Fitting a Minibinder to a Bacterial YdhG-like Protein

A binding site that mixes oily and charged groups poses a double problem: a partner must bury the nonpolar surface without stranding polar atoms that water would otherwise satisfy. This site, on a bacterial YdhG-like domain-containing protein, places aromatic and aliphatic side chains among arginines and loop backbone. All structures and outcomes described here are computed, and none is measured.

Target sequence: MRPKPPKTPDDYVELQQGWVRHYVEYLREHVQAAAAVTETLMWGHLVYLSDGPVLLIRAEGKRVLFAFWRGKRLQEVAPTLRPVGNYEMATIEIHEGQLPSPAVIESLVSRAVLLNKQLGNPQDVS

Starting binder sequence: MSREEEIARELRWILDFYVEETIPDDEDEIEKVIEEFSEDEEERRVAYRILREKWRERMRRKRRR

Predicted complex (target, then binder):
């Protein structure tokens, strides 16, 4: 039997079902269209990299989490971003019927990529 | 700098996300989250230690009102 955790982003998406799978497919499409990011599977979910981690997509059975490492600086673009933790992360919690528009996604992603370029990799800040 | 210190530094932000968004109130479930978090044993050990400490801090805040 194959290892339980998925090995690739495509494998992760294939495990999702119903509206959650469709939302993850939609988000990953528009994230990658917005900027040159590297899609990977890290820490149990999709992570997008550009000069370090930029955002994650985490699917759960009844919600999708769309979170940005520097999301506290992006709240003007999407006021639904909820700060999380002691650093700069913020999360958009997505329930059925609550997808952000492509324009909002593209603005979030392009700005987030620029923030990592300007401020450095969040994993390296001291 | 040790390898464990490097891992802990790299995970600071994402582990706060986990504690606030994904860790259940049941301490026994932390191990299940760690299985999803990583297949690397060293990363698992570092993440488990940190998540458990943060989980305990969360429980202390609930009692300290």
């Amino acid at each position: 039997m194959r290892p339980k955790p998925p090995k690739t982003p495509d494998d992760y998406v294939e495990l999702q079902q119903g509206w959650v799978r469709h939302y993850v497919e939609y988000l990953r499409e528009h994230v990658q269209a917005a900027a040159a990011v590297t899609e990977t599977l890290m820490w149990g979910h999709l992570v997008y990299l550009s000069d370090g981690p930029v955002l994650l997509i985490r699917a759960e059975g009844k919600r999708v989490l769309f979170a940005f490492w520097r999301g506290k600086r992006l709240q003007e673009v999407a006021p639904t971003l909820r700060p999380v933790g002691n650093y700069e992360m913020a999360t958009i919690e997505i329930h059925e019927g609550q997808l952000p528009s492509p324009a909002v996604i593209e603005s979030l992603v392009s700005r987030a990529v620029l923030l990592n370029k300007q401020l450095g990799n969040p994993q390296d800040v001291s | 700098m040790s390898r464990e210190e490097e891992i802990a530094r790299e995970l600071r932000w994402i582990l706060d996300f986990y504690v606030e968004e994904t860790i259940p109130d049941d301490e026994d479930e932390i191990e299940k989250v760690i299985e999803e978090f990583s297949e690397d044993e060293e990363e698992r050990r570092v993440a488990y230690r940190i998540l458990r400490e943060k989980w305990r801090e969360r429980m202390r805040r609930k009692r300290r009102r």

The 65-residue helical minibinder meets the target mainly through its first helix, with further contacts from the loop after its second. Substitutions always refer to the binder. Each variant is built on, and compared with, the best design so far, called the baseline.

Consider Leu11Met + Ile14Phe + Thr22Trp. The binder's Leu11 rests on target Trp43, Ile14 on target Trp43 and Trp69, and Thr22 on target Arg58. With these substitutions, predicted affinity falls. Met11 keeps its partner and both new rings reach target His45, but the binder shifts and its Arg12 loses target Tyr87 and Val125. The added bulk may displace the helix.

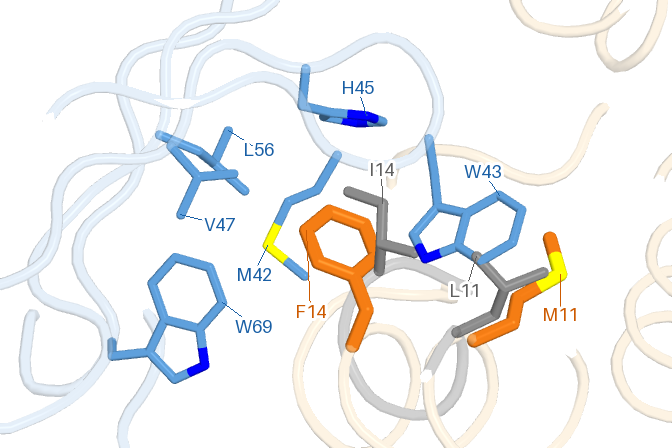
Ile14Phe and Leu11Met near target Trp43, His45 and Trp69, with old side chains gray, new ones orange and target residues blue. Here and below, any dashes link polar atoms that lie close in one sampled model; some don't hold up in repeat predictions, and the text doesn't count them.

In Arg9Gln + Glu21Gly + Phe37Tyr, the binder's Arg9 grazes target Gln123 and Asp124, and Phe37 lies against target Trp43. Glu21 forms a salt bridge with target Arg82, hydrogen-bonds to Arg63 and Thr91, and covers Val84. The change greatly decreases predicted affinity. The binder moves, Gln9 has no lasting partner, and Tyr37 stays on the tryptophan. Gly21 hardly reaches the target, and glycine's flexibility may also loosen the helix.

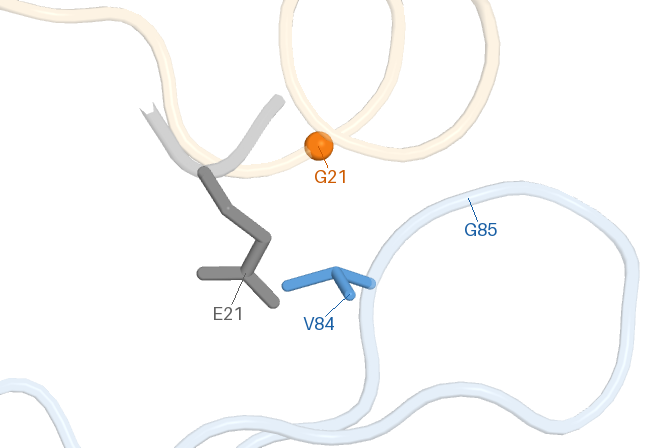
Glu21Gly beside target Val84 and Gly85.

Phe17Tyr + Thr22Ser + Glu39Asp + Glu43Asp alters the binder ring that sits among target Leu56, Leu65, Ala67 and Met89. The binder's Thr22 touches target Arg58, Glu39 pairs with target Lys7, and Glu43 brushes target Trp43. This variant is predicted to perform far worse than the baseline. In a shifted pose, Ser22 bonds to target Glu60, Asp39 loses the salt bridge and Asp43 lacks steady contact. Tyr17 stays in the nonpolar pocket, where its hydroxyl is probably costly to bury.

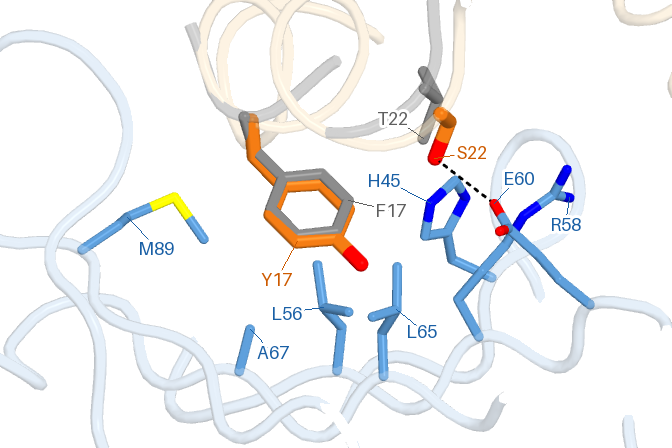
Phe17Tyr and Thr22Ser among target Leu56, Glu60, Leu65 and Met89.

Arg9Gln + Arg12Met + Tyr18Val + Glu20Gln replaces two lightly engaged binder residues, Arg9 and Glu20, and two well-connected ones. Arg12 lies on target Tyr87 and bonds to the Val125 backbone, while Tyr18 bonds to target Arg58 and the Trp43 backbone. By the model's reckoning, the variant is a weaker binder. Gln20 settles on target Val84, but Gln9 and Met12 have no steady partners and Val18 only skims target His45. Methionine cannot donate arginine's side-chain hydrogen bonds, which may explain part of the loss.

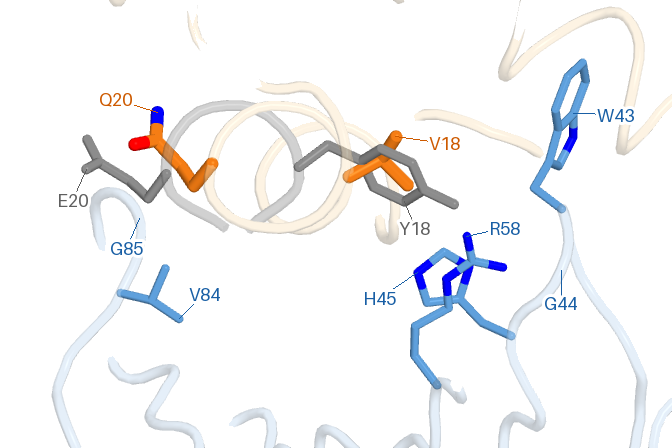
Tyr18Val and Glu20Gln near target Trp43, His45, Arg58 and Val84.

Leu11Lys + Asp16Pro + Glu20Gly involves binder Leu11, on target Trp43, and Glu20, just touching target Val84 and Gly85. Between them, Asp16 bonds to target Asn86 and packs against Gly85 and Tyr87. Predicted binding deteriorates sharply, and the model cannot place the binder reliably. Proline lacks the amide hydrogen a helix needs, so it and the nearby glycine plausibly disrupt the binding helix.

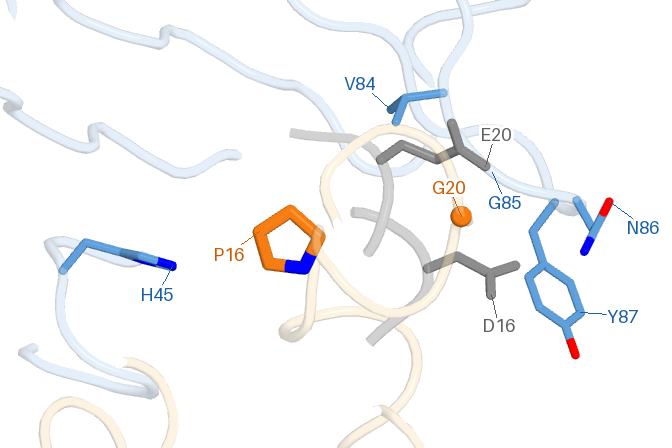
Asp16Pro and Glu20Gly overlaid on the baseline pose, by target Gly85, Asn86 and Tyr87.

With Glu10Asn + Phe17His + Glu43Tyr, the binder changes Glu10, whose backbone bonds to target Gln123, along with the pocket residue Phe17 and the peripheral Glu43. Its expected affinity falls steeply, and no dependable pose emerges. Histidine keeps a ring at position 17, but a smaller, polar one probably suits a leucine-lined pocket poorly.

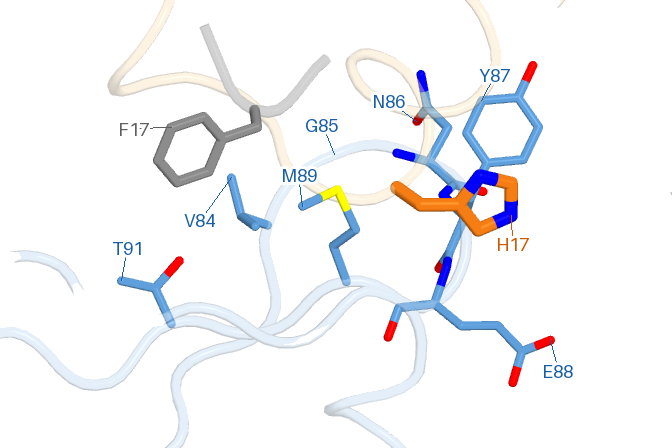
Phe17His overlaid on the baseline pose, near target Val84, Met89 and Thr91.

Glu21Asp + Phe37Tyr + Glu39Gln affects the binder's salt bridges to target Arg82 and Lys7 and its loop contact with target Trp43. The change greatly decreases predicted affinity and leaves the binding position uncertain. Aspartate retains the charge but has less reach and favors helices less, while glutamine cannot form a salt bridge. Either could contribute, as could the new tyrosine.

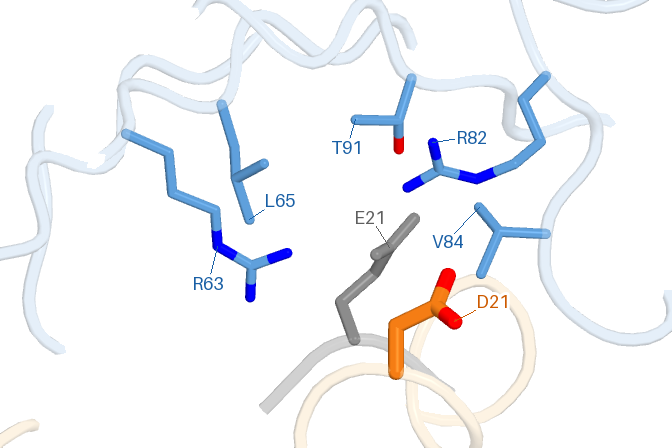
Glu21Asp overlaid on the baseline pose, near target Arg63, Arg82 and Thr91.

Glu10Gln + Glu21Lys + Glu39Asp + Arg58Tyr changes the binder glutamates facing target Gln123, Arg82 and Lys7, plus the binder's own Arg58, which has no regular target contact. The variant is predicted to perform far worse than the baseline. Gln10 loses the bond to target Gln123, Asp39 loses its salt bridge, and Tyr58 remains unengaged. Lys21 pairs with target Glu93 but sits close to the positive Arg63, a placement that may offset the gain.

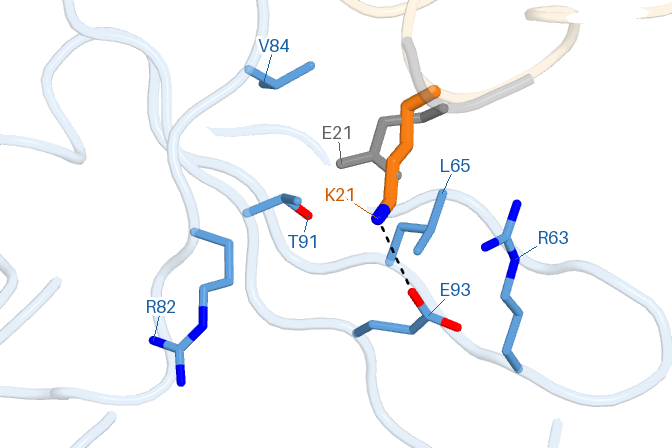
Glu21Lys among target Arg63, Arg82 and Glu93.

In Glu10Ala + Glu21Arg + Thr22Val, the original binder residues meet target Gln123, the patch around Arg82 and Val84, and Arg58, respectively. By the model's reckoning, this is a stronger binder, and it becomes the baseline. Ala10 keeps the backbone bond and Val22 the packing. Arg21 gives up target Arg82 and Thr91 but bonds to the Pro83 backbone, while binder Phe17 gains target Thr91 and Glu20 bonds to Gly85. Arginine's long side chain may succeed by reaching a backbone carbonyl, although its share of the gain is not isolated.

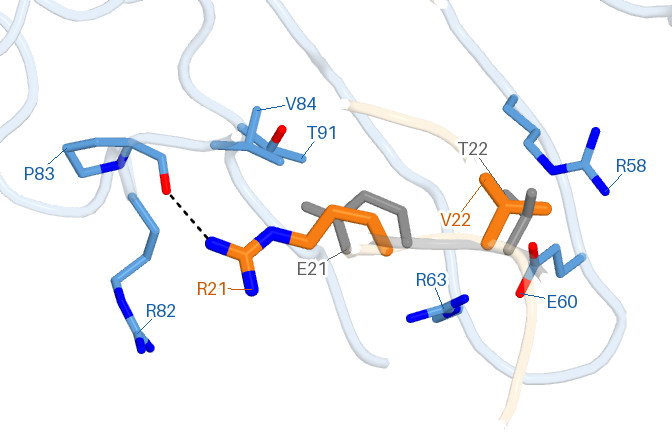
Glu21Arg and Thr22Val near target Arg58, Arg82, Pro83 and Val84.

Arg12Gln + Phe37Leu + Glu39His replaces binder Arg12, on target Tyr87 and Val125, Phe37, on target Trp43, and Glu39, now only skirting target Pro5 and Lys7. Predicted binding deteriorates severely, with no convincing placement. Glutamine is shorter than arginine and leucine lacks a flat aromatic face, so two separate anchors may weaken together.

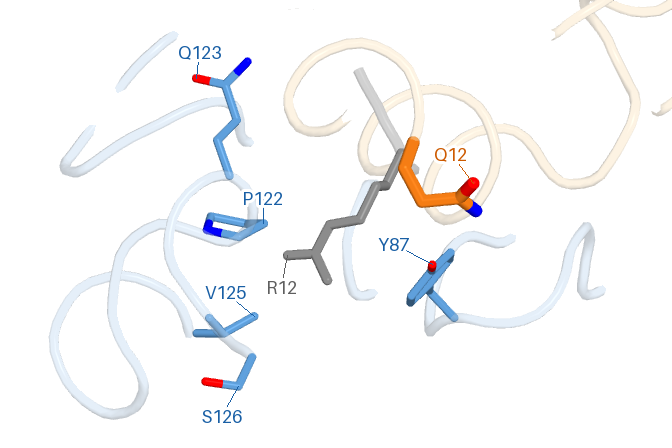
Arg12Gln overlaid on the baseline pose, near target Tyr87, Val125 and Ser126.

Next comes Ile14Leu + Tyr18Leu + Glu29Ala + Glu36Asn. Binder Ile14 contacts target Trp43 and Trp69, and Tyr18 bonds to target Trp43, His45 and Arg58. Binder Glu29 has no steady partner, and Glu36 grazes target Trp43, Gly44 and Arg58. Predicted affinity rises, and all four substitutions are carried forward. Leu14 keeps both tryptophans, Asn36 rests on target Pro5 and Ala29 stays free, while Leu18 merely brushes target His45. Tyrosine's hydrogen bonds thus appear dispensable. The contacts do not explain the gain, though leucine and alanine generally favor helices.

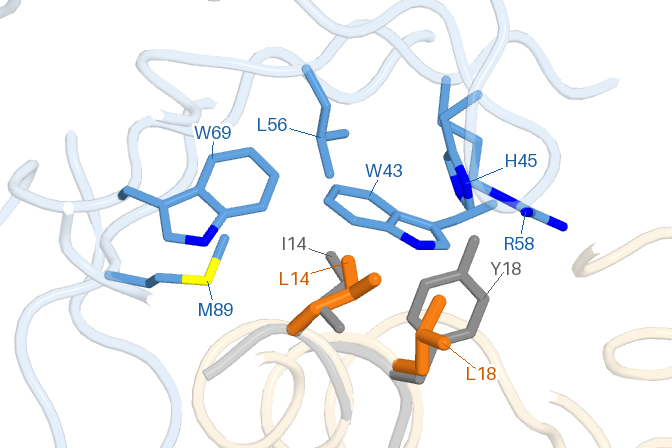
Ile14Leu and Tyr18Leu near target Trp43, His45 and Trp69.

Asp16Ser + Glu20Asp + Glu35Met + Glu39Arg concerns four binder acids. Asp16 and Glu20 bond to the target backbone at Asn86 and Gly85, while Glu35 and Glu39 pair with target Arg2 and Lys7. The change greatly decreases predicted affinity, and the complex has no trustworthy arrangement. Shorter side chains may miss the backbone, methionine cannot pair with a charge, and arginine would be expected to repel lysine.

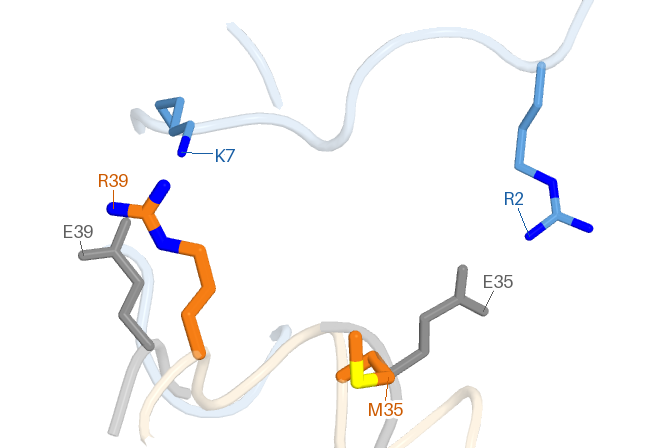
Glu39Arg and Glu35Met overlaid on the baseline pose, near target Arg2 and Lys7.

Pro24Gly + Asp28Gly + Tyr48Arg falls in the binder's first loop, second helix and third helix, at residues with no sustained target contact. The variant is predicted to perform better than the baseline and replaces it. The new residues also stay clear of the target, so contacts offer no explanation. An effect on the binder's own fold or overall charge is possible.

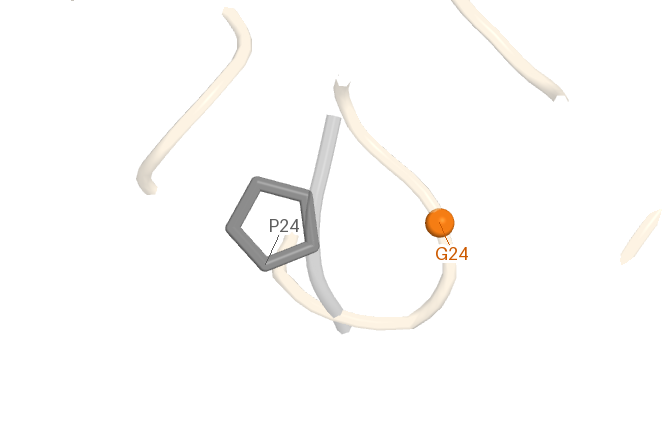
Pro24Gly, with no target residue close enough to be drawn.

Ala10Glu + Leu14Ile + Arg21Glu + Val22Thr restores four starting residues. The outgoing ones contact target Gln123, the two tryptophans, Pro83 and Val84, and Arg58, respectively. By the model's reckoning, the variant is a weaker binder. Glu10 and Ile14 keep the same partners and Glu21 regains its salt bridge, but Thr22 scarcely meets target Arg58 and binder Phe17 loses target Leu65 and Thr91. Good seating of that ring may matter more than the ion pair.

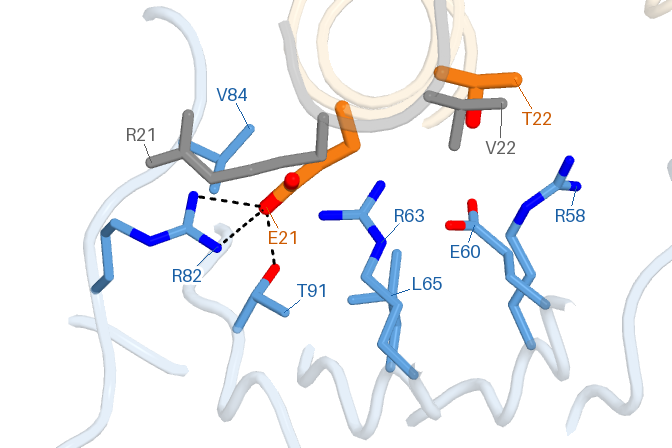
Arg21Glu and Val22Thr near target Arg58, Arg82 and Thr91.

Leu11Val + Leu14Phe + Asp16Leu + Glu43Phe changes the binder leucines on target Trp43, the aspartate bonded to target Asn86, and the marginal Glu43. Predicted binding deteriorates greatly, and the pose becomes unreliable. Leucine cannot reproduce aspartate's hydrogen bond, and phenylalanine may again crowd position 14.

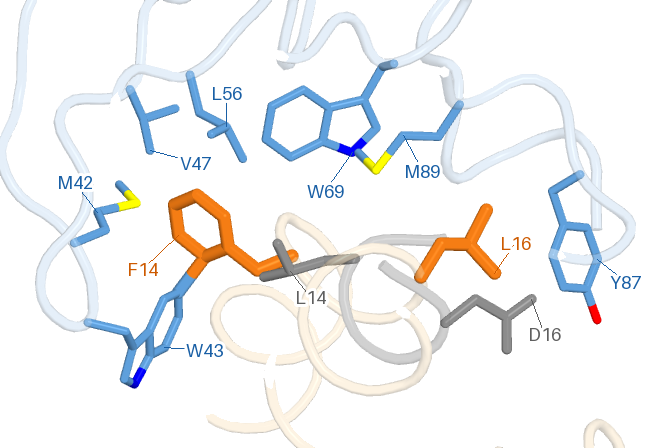
Leu14Phe and Asp16Leu overlaid on the baseline pose, near target Trp43, Trp69 and Tyr87.

Arg9Ala + Ala10Ile + Arg12Gln addresses the binder's hold on the target's C-terminal end. Arg9 bonds to the target's Asp124 backbone, Ala10 to Gln123, and Arg12 to the Val125 and Ser126 backbone. Expected affinity falls sharply. These bonds disappear, the binder shifts, and its Trp13 loses target Arg70, Met89 and Val125. The arginines may help hold the target's tail around that tryptophan.

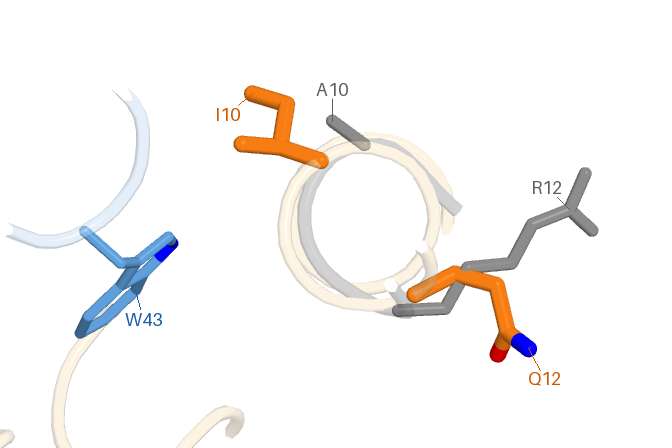
Arg12Gln and Ala10Ile, with target Trp43.

Arg9Phe + Ala10Phe + Arg12Ile + Asp16Glu changes the same three tail contacts and the binder's link to target Asn86. The change greatly decreases predicted affinity. Phe9 finds target Val125, Phe10 finds Met42, and Glu16 still bonds to Asn86. However, Ile12 only grazes target Gln123, and binder Trp13 loses target Arg70, Glu88 and Val125. Extra nonpolar contact apparently cannot replace the arginines' hydrogen bonds.

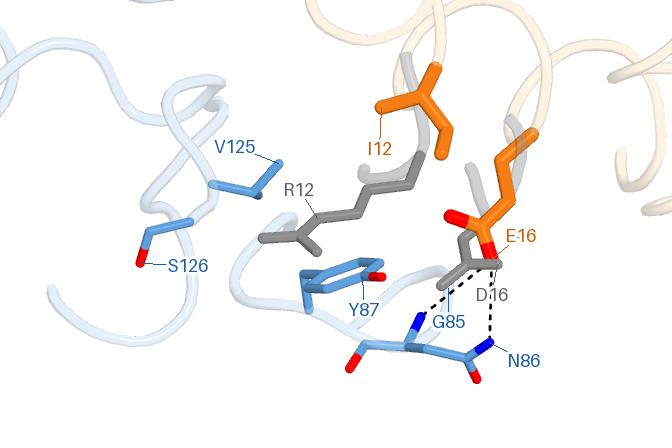
Asp16Glu and Arg12Ile near target Asn86, Tyr87 and Val125.

In Leu18Phe + Asn36Thr + Phe37Leu, binder Leu18 lightly touches target His45, Asn36 rests on target Pro5, and Phe37 both packs against target Trp43 and shares a backbone hydrogen bond with it. The variant is predicted to perform far worse than the baseline, without a credible pose. Losing the loop's aromatic contact is a plausible cause, though the other substitutions may contribute.

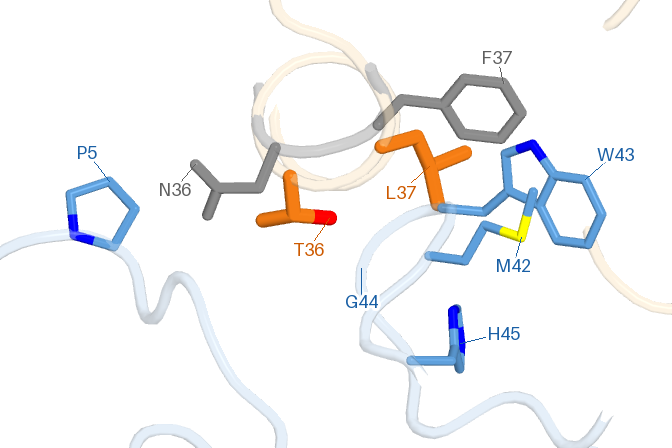
Phe37Leu and Asn36Thr overlaid on the baseline pose, near target Pro5 and Trp43.

Ala10Leu + Phe17Ser + Glu43Tyr replaces binder Ala10, against target Gln123, the peripheral Glu43, and Phe17, whose pocket now includes target Val84 and Thr91. By the model's reckoning, this is a much weaker binder, and its placement is unresolved. Serine would probably leave the pocket largely empty.

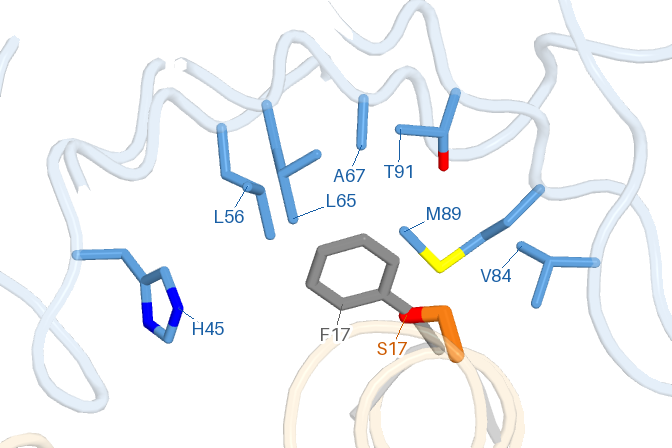
Phe17Ser overlaid on the baseline pose, among target Leu56, Leu65, Ala67 and Met89.

The best design therefore carries Glu10Ala + Ile14Leu + Tyr18Leu + Glu21Arg + Thr22Val + Pro24Gly + Asp28Gly + Glu29Ala + Glu36Asn + Tyr48Arg. It is predicted to bind far better than the starting design, with a confidently modelled interface.

Final binder sequence: MSREEEIARALRWLLDFLVERVIGDDEGAIEKVIENFSEDEEERRVARRILREKWRERMRRKRRR

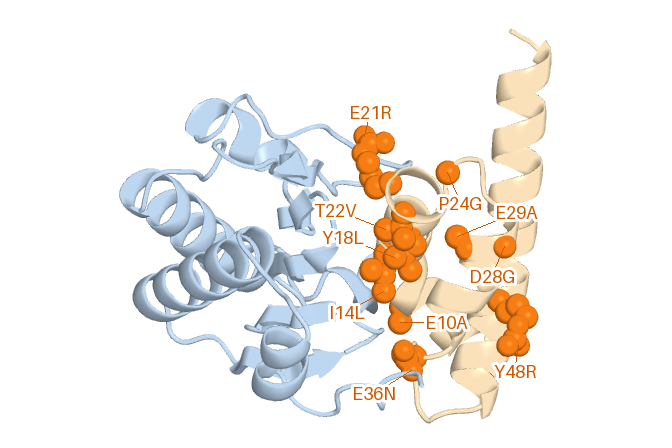
The final complex, with the target pale blue, the binder pale orange and side chains that differ from the start as orange spheres.

For this target, the predictions favor a helix with a nonpolar center and polar anchors on either side, although grouped substitutions make each positional preference an inference. Binder Phe17 fills the pocket of target Leu56, Leu65, Ala67 and Met89. Binder Trp13, never varied, lies among target Trp69, Arg70, Tyr87 and Pro122. Leucines at 11 and 14 and phenylalanine at 37 cover target Trp43. Around this center, the favored binder residues are arginines at 9, 12 and 21 and aspartate at 16, all bonding to target backbone, with a small alanine at 10, leucine at 18 and valine at 22.

The predictions argue against polar groups at binder position 17, bulky nonpolar residues at 10, phenylalanine at 14, tyrosine or leucine at 37, and proline or glycine within the binding helix. Above all, they favor keeping the aromatic residues seated and the backbone anchors intact, even when a substitution offers a new contact or salt bridge.